# Design review: a nanobody against a Hyphomicrobiales HPt domain-containing protein

The target is an HPt domain-containing protein from Hyphomicrobiales.

Target sequence, possibly a single domain: MNVAALRKPEIGVDQGEGRPIDLVHLARQTLGDRALEVELLQLFDKQAAQIITRLAGDTGNPERRWRQDLAHTLKGSARAIGAGQVANAAQHYENVLASTRDEAEITTAREALVTAVDLARQAIRRLLAD

Starting nanobody, numbered sequentially along the chain: EVQLVESGGGVVQPGGSLRLSCAASGFTFRTLISYWYRQAAGIERELIARIYADGTTYYVDSVKGRFTISRDNSENTMYLQMNSLRAEDTGLYYCAKIIQFYRTGSIPLIWGQGTLVTVSS

Predicted structure:
Amino acid sequence: MNVAALRKPEIGVDQGEGRPIDLVHLARQTLGDRALEVELLQLFDKQAAQIITRLAGDTGNPERRWRQDLAHTLKGSARAIGAGQVANAAQHYENVLASTRDEAEITTAREALVTAVDLARQAIRRLLAD
Amino acid sequence: EVQLVESGGGVVQPGGSLRLSCAASGFTFRTLISYWYRQAAGIERELIARIYADGTTYYVDSVKGRFTISRDNSENTMYLQMNSLRAEDTGLYYCAKIIQFYRTGSIPLIWGQGTLVTVSS
């Protein structure tokens, strides 16, 4: 799949329709090698799925540190492959976990992260189907 | 923060051998996949060999039986043994790794700077 086929005409702050994977960034990291892109995307897909499963299965209040660590992990891995929406949602979830004990606010941030991951994973599946 | 440094390149005659090394430095990490690539003048960089954490290897057809990828027990140094070298093996040889940082869990790709191999009579 080429960059033009994935590109939306308008990527702005007013919608969540931005590209889930920044293909220019990914090509820069891999120097355009498709085998390397495939490996990175597959590793991210696996790690992201494991993280969101862990985050969904534990909503307890006493221990937040591991949630912050998982969000931090996902943020770093997302940046590496150009999954900017995931990185931003992970950063926001980290911030919310550090700043409030309001469970509704925390749940909203977690669900936004899960949604961003789902969109990125759909895009990855399309890229890997080539 | 993590750097890969290749060494062992040089000038060699056809039929000769060279052993390339790729040393990793930086934070504590585990290696998931290691790669050797090469790039001849005017040609796209091409994969030539890879080794997975479980020891499984892959070679492109043009180097099978002549090149061997390996690593030490620490996984901090990776090698490419190149035998029966040919003129078409001339180029810049790069190592690359997909790693996982022990502390953060993040999975980045790291490239080395390259080492030059020249095969000429």
């Amino acid at each position: 799949m080429n960059v033009a086929a994935l590109r939306k005409p308008e990527i702005g702050v007013d919608q969540g329709e931005g590209r889930p994977i920044d293909l220019v960034h990914l090509a820069r990291q891999t120097l355009g090698d498709r085998a390397l892109e495939v490996e990175l995307l597959q590793l991210f897909d696996k790690q992201a799925a494991q993280i969101i499963t862990r985050l969904a299965g534990d909503t307890g209040n006493p221990e937040r540190r591991w949630r912050q660590d998982l969000a931090h992990t996902l943020k770093g891995s997302a940046r590496a492959i150009g999954a900017g929406q995931v990185a931003n949602a992970a950063q926001h979830y980290e911030n919310v976990l550090a700043s409030t004990r309001d469970e509704a606010e925390i749940t909203t941030a977690r669900e936004a992260l899960v949604t961003a991951v789902d969109l990125a994973r759909q895009a990855i599946r399309r890229l890997l189907a080539d | 923060e993590v750097q890969l440094v290749e060494s062992g390149g040089g000038v060699v005659q056809p039929g000769g051998s060279l052993r390339l090394s790729c040393a990793a430095s930086g934070f504590t990490f585990r290696t998931l996949i290691s790669y050797w690539y090469r790039q001849a003048a005017g040609i796209e960089r091409e994969l030539i060999a890879r080794i997975y954490a479980d020891g499984t290897t892959y070679y492109v057809d043009s180097v099978k039986g002549r090149f061997t990828i390996s690593r030490d027990n620490s996984e901090n140094t990776m090698y490419l043994q190149m035998n029966s070298l040919r003129a078409e093996d001339t180029g810049l040889y790069y190592c690359a790794k997909i790693i996982q940082f022990y502390r953060t869990g993040s999975i980045p790709l790291i490239w080395g700077q390259g080492t030059l191999v020249t095969v000429s009579s």

All structures and binding effects here are model predictions, and experiments could show something different.

## The CDR3 loop and its CDR1 neighbour

The first design is p.Thr104Leu + p.Leu109Phe, both in the binder's CDR3. Thr104 rests against target His72 and makes a backbone hydrogen bond to target Thr73, while Leu109 lies against target Thr30, Leu36 and Leu40. For predicted binding, the pair is strongly detrimental, and the starting nanobody remains the current lead. No reliable pose emerges. Added bulk may crowd either site, but the two effects cannot be separated.

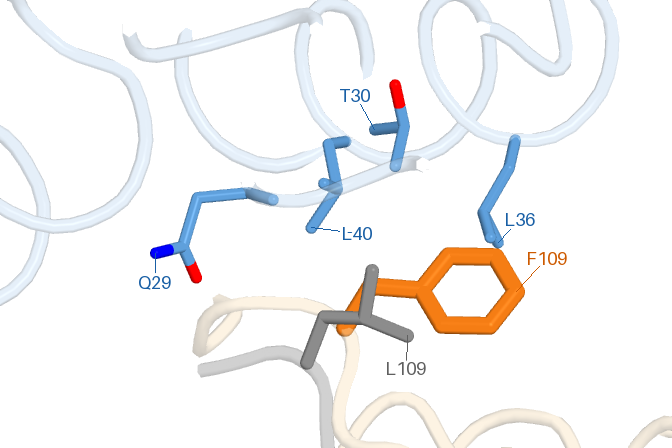
The p.Leu109Phe mutation laid onto the earlier pose, with the old side chain gray, the new one orange, and target Gln29, Thr30, Leu36 and Leu40 blue. Here and below, any dashes link polar atoms that lie close in one sampled model; the text follows the consensus of the predictions, so the two can differ.

In p.Tyr35His + p.Ser106Asn, the outgoing CDR1 tyrosine touches target Leu36 and the CDR3 serine sits against target Gly76. The modelled consequence for complex formation is a large loss. The binder cannot be placed with confidence. A helical glycine lets a partner approach closely, so asparagine may be too large there, although the histidine could also be responsible.

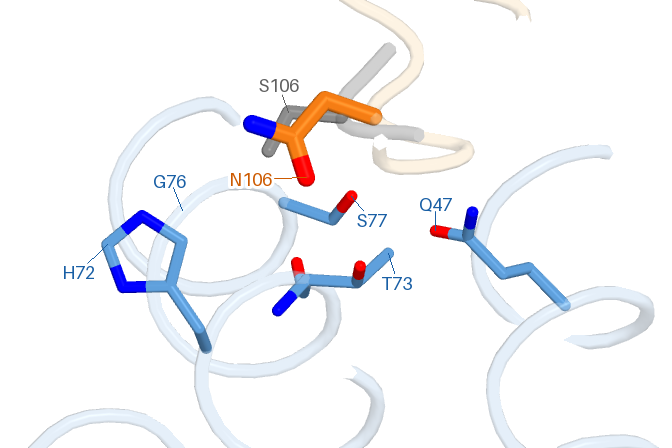
The p.Ser106Asn mutation beside target Thr73, Gly76 and Ser77.

The design p.Phe101Asp + p.Pro108Arg changes peripheral CDR3 residues: Phe101 has no stable target contact, and Pro108 only grazes target Ala80. The computed verdict is improved binding, and this becomes the current lead. Asp101 likewise holds no contact and Arg108 still just brushes Ala80, but binder Ile107 now reaches target Leu43. Direct contacts do not explain the gain, which may reflect a change in how the loop settles.

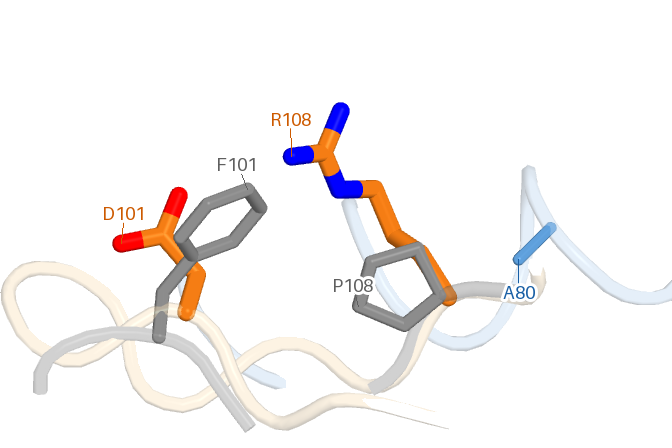
The p.Phe101Asp + p.Pro108Arg mutations, with target Ala80.

Next, p.Thr104Ser + p.Leu109His replaces the threonine beside target His72 and Thr73, and the leucine that now rests on target Thr30 and Leu36. For binding to the target, the pair is predicted to be highly detrimental. There is no dependable pose to inspect. Polar histidine may suit the leucine-rich surface poorly, and serine lacks a methyl group that could help packing.

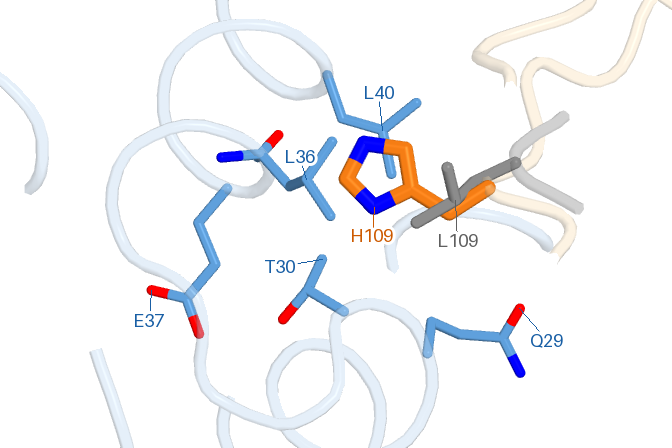
The p.Leu109His mutation overlaid on the earlier pose, near target Thr30, Leu36 and Leu40.

## The surface around target Leu36 and Glu39

With p.Tyr35Lys + p.Leu109Phe, both outgoing residues touch target Leu36, and the leucine also meets target Thr30. Complex formation is expected to be about the same, so the current lead stays. Lys35 forms a salt bridge with target Glu39, and Phe109 covers target Leu36 and Leu40. However, binder Tyr37 and Trp111 lose contact with Leu36, and binder Ile98 with Glu39, so gains and losses plausibly cancel. Phenylalanine can fit at 109, at least in this combination.

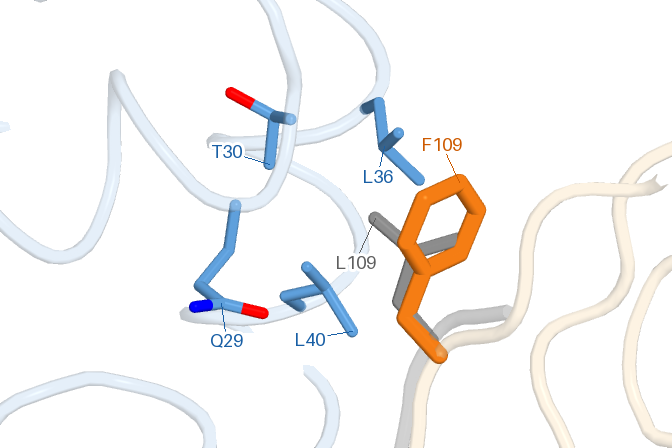
The p.Leu109Phe mutation among target Gln29, Thr30, Leu36 and Leu40.

The design p.Leu32Ser + p.Arg108Lys alters a CDR1 leucine lying against target Leu43 and the arginine skimming target Ala80. Predicted binding holds steady, and neither mutation is kept. Ser32 only brushes target Glu39, and Lys108 has no lasting contact. Meanwhile, binder Tyr35 gains a hydrogen bond to Glu39, and binder Ile107 picks up target Phe44 and Ser77, which may offset the missing leucine.

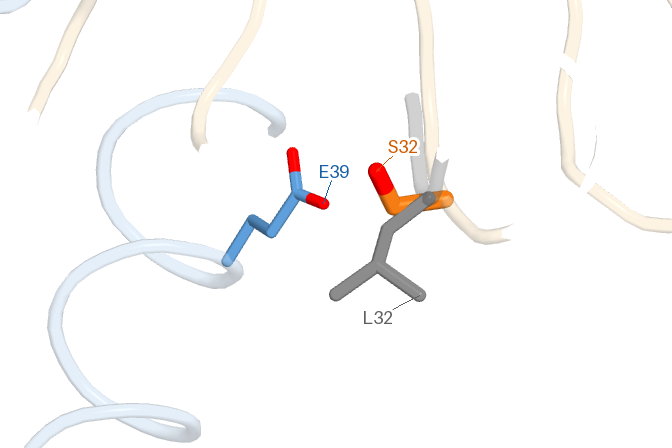
The p.Leu32Ser mutation near target Glu39, with the old binder laid onto the new pose.

In p.Arg50Ser + p.Leu109Met, the CDR2 arginine starts in marginal contact with target Ala35, and the leucine sits on target Thr30 and Leu36. For modelled binding, this is severely detrimental. No trustworthy pose is found. Flexible methionine may fit less well than a branched residue, or removing a positive charge may weaken attraction to this acidic stretch of the target.

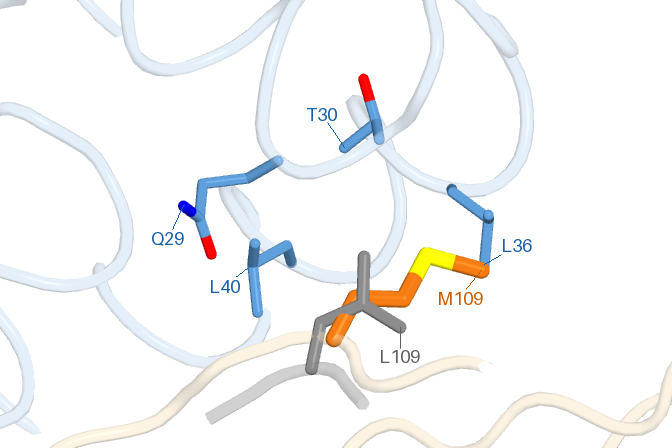
The p.Leu109Met mutation superimposed on the earlier pose, beside target Thr30, Leu36 and Leu40.

The pair p.Ile33Tyr + p.Thr104Asn replaces a CDR1 isoleucine touching target Glu39 and the threonine at target His72 and Thr73. It makes little difference to predicted complex formation and is not carried forward. Tyr33 spans target Glu39 and Leu43, Asn104 preserves the threonine's contacts, and binder Arg50 gains a salt bridge to Glu39. A backbone hydrogen bond needs no particular side chain, which may explain why asparagine is accepted. Why the added contacts bring no benefit is unclear.

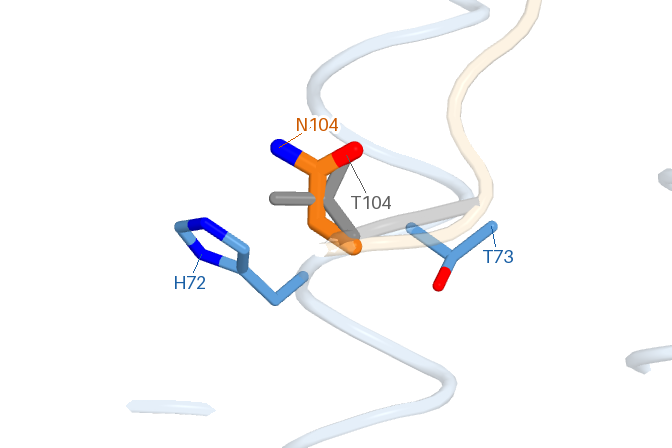
The p.Thr104Asn mutation against target His72 and Thr73.

On its own, p.Tyr35Thr removes the binder ring that leans on target Leu36. The computed binding verdict is essentially unchanged, and the current lead keeps its tyrosine. Thr35 scarcely reaches Leu36, while binder Trp111 adds contact with target Thr30. The ring therefore seems dispensable, which casts more suspicion on asparagine in p.Tyr35His + p.Ser106Asn without clearing histidine.

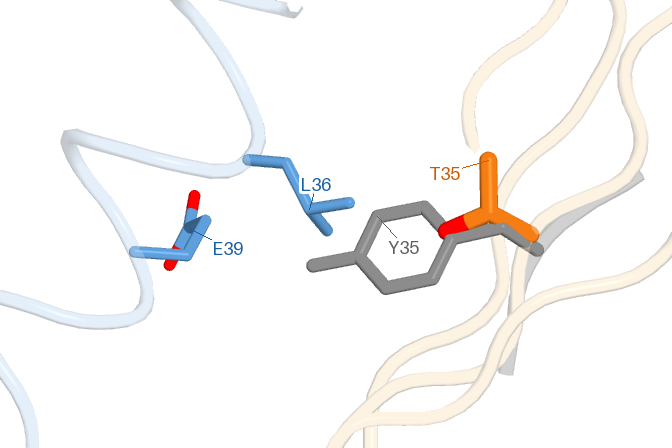
The p.Tyr35Thr mutation near target Leu36 and Glu39.

## The helical face around target Leu40, Leu43 and Ser77

The design p.Ile98Trp + p.Ile107Asn changes both CDR3 isoleucines at the interface. Ile98 contacts target Glu39, Leu40 and Leu43, while Ile107 lies against target Leu43 and Gln47 and makes a backbone hydrogen bond to target Ser77. For binding, the combination is expected to be very detrimental. The complex has no confident arrangement. Tryptophan may overfill its site, and asparagine would put a polar amide against a largely nonpolar surface.

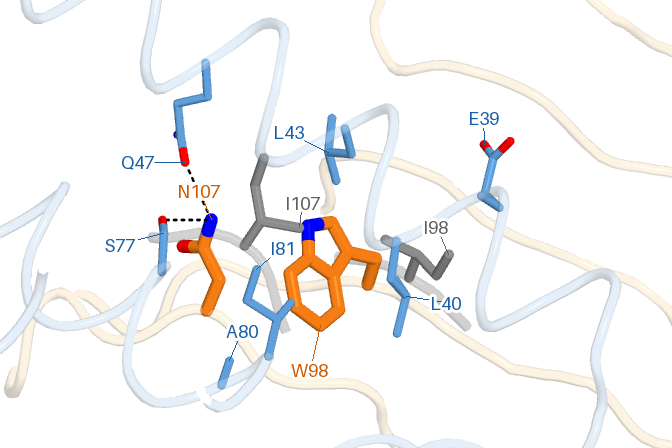
The p.Ile98Trp + p.Ile107Asn mutations, with target Glu39, Leu40, Leu43, Gln47 and Ser77.

The single mutation p.Ile107Leu reshapes the same binder residue at target Leu43, Gln47 and Ser77. The predicted consequence for complex formation is a gain, making this the current lead. Leu107 retains those contacts, including the backbone hydrogen bond, and adds packing against target Phe44 and Ser77. Moving the branch one carbon away from the backbone probably seats the side chain better. Isoleucine reaches the same residues in p.Leu32Ser + p.Arg108Lys without a net gain, so the quality of the fit may matter too.

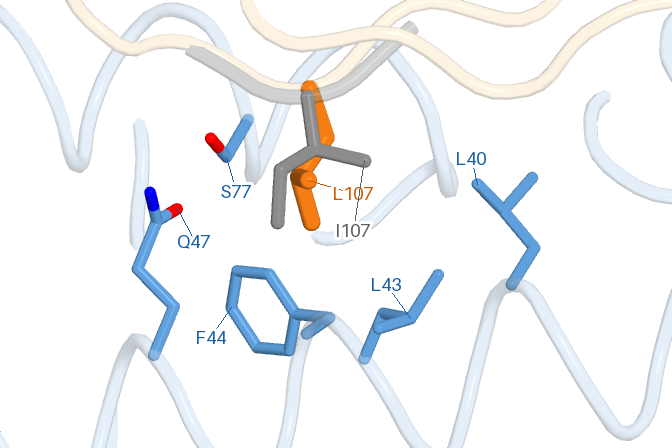
The p.Ile107Leu mutation among target Leu43, Phe44, Gln47 and Ser77.

In p.Tyr52Phe + p.Leu109Val, the outgoing CDR2 tyrosine touches and hydrogen-bonds to target Glu39, and the leucine now meets target Gln29, Thr30 and Leu36. Modelled binding improves, and both mutations join the current lead. Phe52 stays against Glu39 without the hydrogen bond, and Val109 contacts target Leu36 and Leu40. Binder Tyr35 now touches and hydrogen-bonds to Glu39, while binder Arg45 bonds to the backbone of target Leu31. The smaller side chains may let the surfaces settle together, though neither mutation can be credited alone.

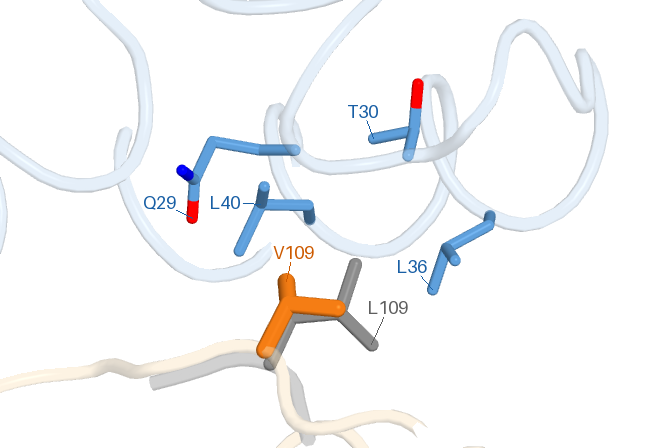
The p.Leu109Val mutation beside target Gln29, Thr30, Leu36 and Leu40.

Next is p.Gly105Val + p.Leu107Phe. Binder Gly105 makes a backbone hydrogen bond to target Gln47, and Leu107 nestles against target Leu43, Phe44 and Ser77. For predicted binding, the pair is strongly detrimental. Val105 keeps its bond, and Phe107 also reaches target Leu40 and Gln47 but loses the backbone bond to Ser77. Binder Tyr35 loses its packing against target Glu39, and binder Arg45 its bond to target Leu31. The extra bulk may shift the binder enough to disturb distant contacts.

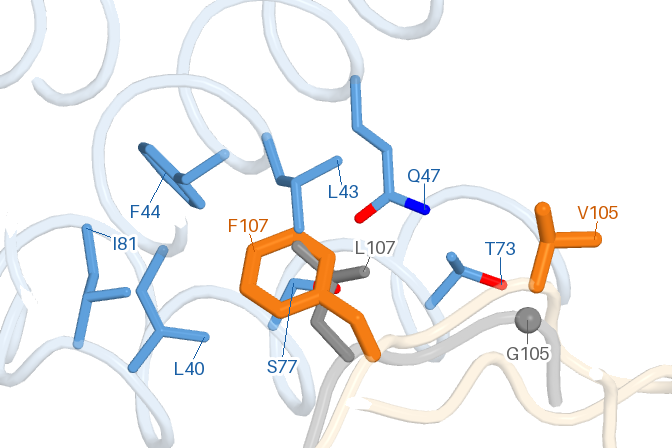
The p.Gly105Val + p.Leu107Phe mutations, with target Leu40, Leu43, Phe44, Gln47 and Ser77.

The design p.Leu107Phe + p.Arg108Glu replaces that same leucine at target Leu43, Phe44 and Ser77, along with the arginine grazing target Ala80. The computed effect on complex formation is a large loss. Phe107 keeps the leucine's contacts, this time including the backbone bond, and adds target Gln47, while Glu108 has no stable partner. The contacts do not explain this result. Phenylalanine is common to this design and the previous one, suggesting a poor fit, but the charge reversal could also matter.

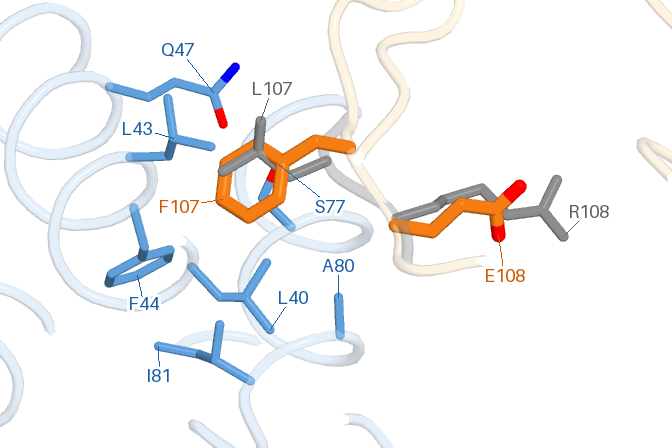
The p.Leu107Phe + p.Arg108Glu mutations near target Leu43, Phe44, Ser77 and Ala80.

With p.Leu32Val + p.Ile98Trp, both outgoing residues touch target Leu43, and the isoleucine also meets target Leu36, Glu39 and Leu40. The predicted binding verdict is much worse. Val32 holds on to Leu43, but Trp98 leaves Glu39 and Leu43 and lies against target Gln29, Leu36, Leu40 and Ala80. Binder Ile33 loses its contact with Glu39, and the hydrogen bonds from binder Tyr35 to Glu39 and binder Tyr37 to target Asp33 disappear. Tryptophan acting as a wedge is the likelier cause, although it is not tested alone.

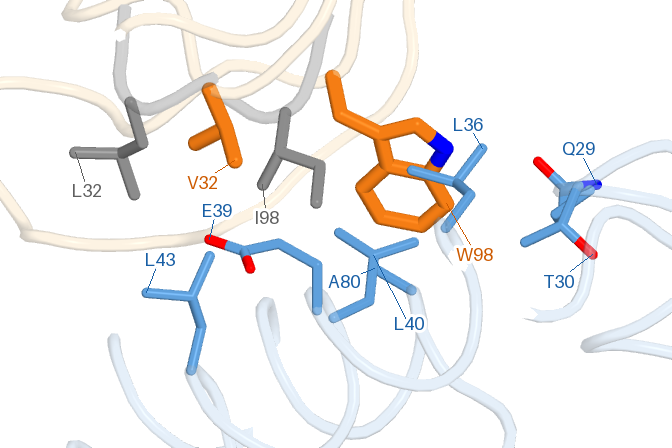
The p.Leu32Val + p.Ile98Trp mutations, with target Gln29, Leu36, Glu39, Leu40, Leu43 and Ala80.

In p.Tyr35Glu + p.Leu107Asn, the tyrosine starts against target Leu36 and Glu39, hydrogen-bonding to the latter, and the leucine against target Leu43, Phe44 and Ser77. For modelled binding, the pair is severely detrimental, and the current lead stands. No reliable pose results. Glutamate may repel Glu39, unlike the tolerated lysine and threonine, and asparagine probably cannot replace leucine's nonpolar packing.

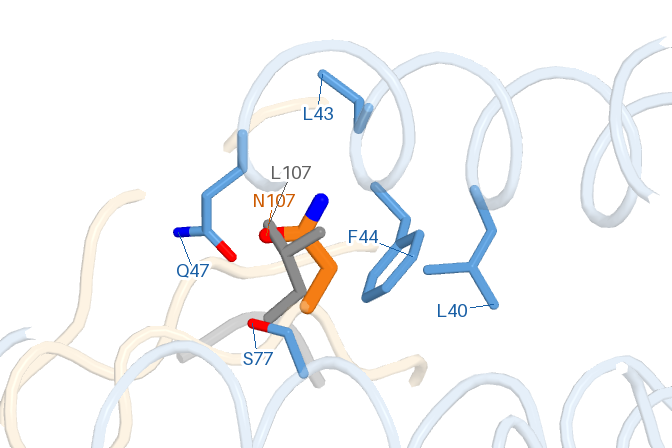
The p.Leu107Asn mutation laid onto the earlier pose, among target Leu43, Phe44, Gln47 and Ser77.

## The whole interface

The best design overall is p.Tyr52Phe + p.Phe101Asp + p.Ile107Leu + p.Pro108Arg + p.Leu109Val. It has a confidently modelled interface and is predicted to bind far better than the starting nanobody.

Its sequence: EVQLVESGGGVVQPGGSLRLSCAASGFTFRTLISYWYRQAAGIERELIARIFADGTTYYVDSVKGRFTISRDNSENTMYLQMNSLRAEDTGLYYCAKIIQDYRTGSLRVIWGQGTLVTVSS

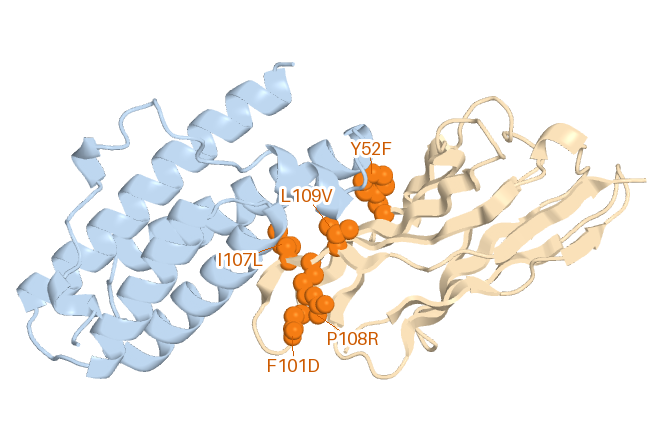
The whole final complex, with the target pale blue, the binder pale orange and side chains that differ from the start as orange spheres.

The predictions favor branched aliphatic side chains of moderate size against the target's Leu36, Leu40, Leu43 and Phe44. Binder Ile98, Leu107 and Val109 fill this role, with Leu107 the only improvement traced to a single mutation. Beside them, binder residues 104 to 107 make hydrogen bonds involving backbone atoms with target Gln47, Thr73 and Ser77. The favored loop keeps Gly105 and Ser106 small, has threonine or asparagine at 104, and carries Asp101 and Arg108 together.

Around target Glu39, the predictions favor neutral or positive partners: binder Ile33 and Phe52 for packing, Tyr35 for a hydrogen bond and Arg50 for a salt bridge. Binder positions 32, 33 and 35 accept some variation. Framework residues Tyr37, Arg45 and Trp111 hydrogen-bond to target Asp33, Leu31 and Gln29 respectively, though no mutation tests their importance.

The predictions disfavor designs with tryptophan at binder position 98, phenylalanine or asparagine at 107, histidine or methionine at 109, glutamate at 35, or larger residues at 105 and 106. All these warnings come from paired mutations, and those at 98 and 107 are the firmest because they recur with different partners. Across this surface, predicted binding favors side chains that fit without displacing their neighbours over larger ones that simply touch more of the target.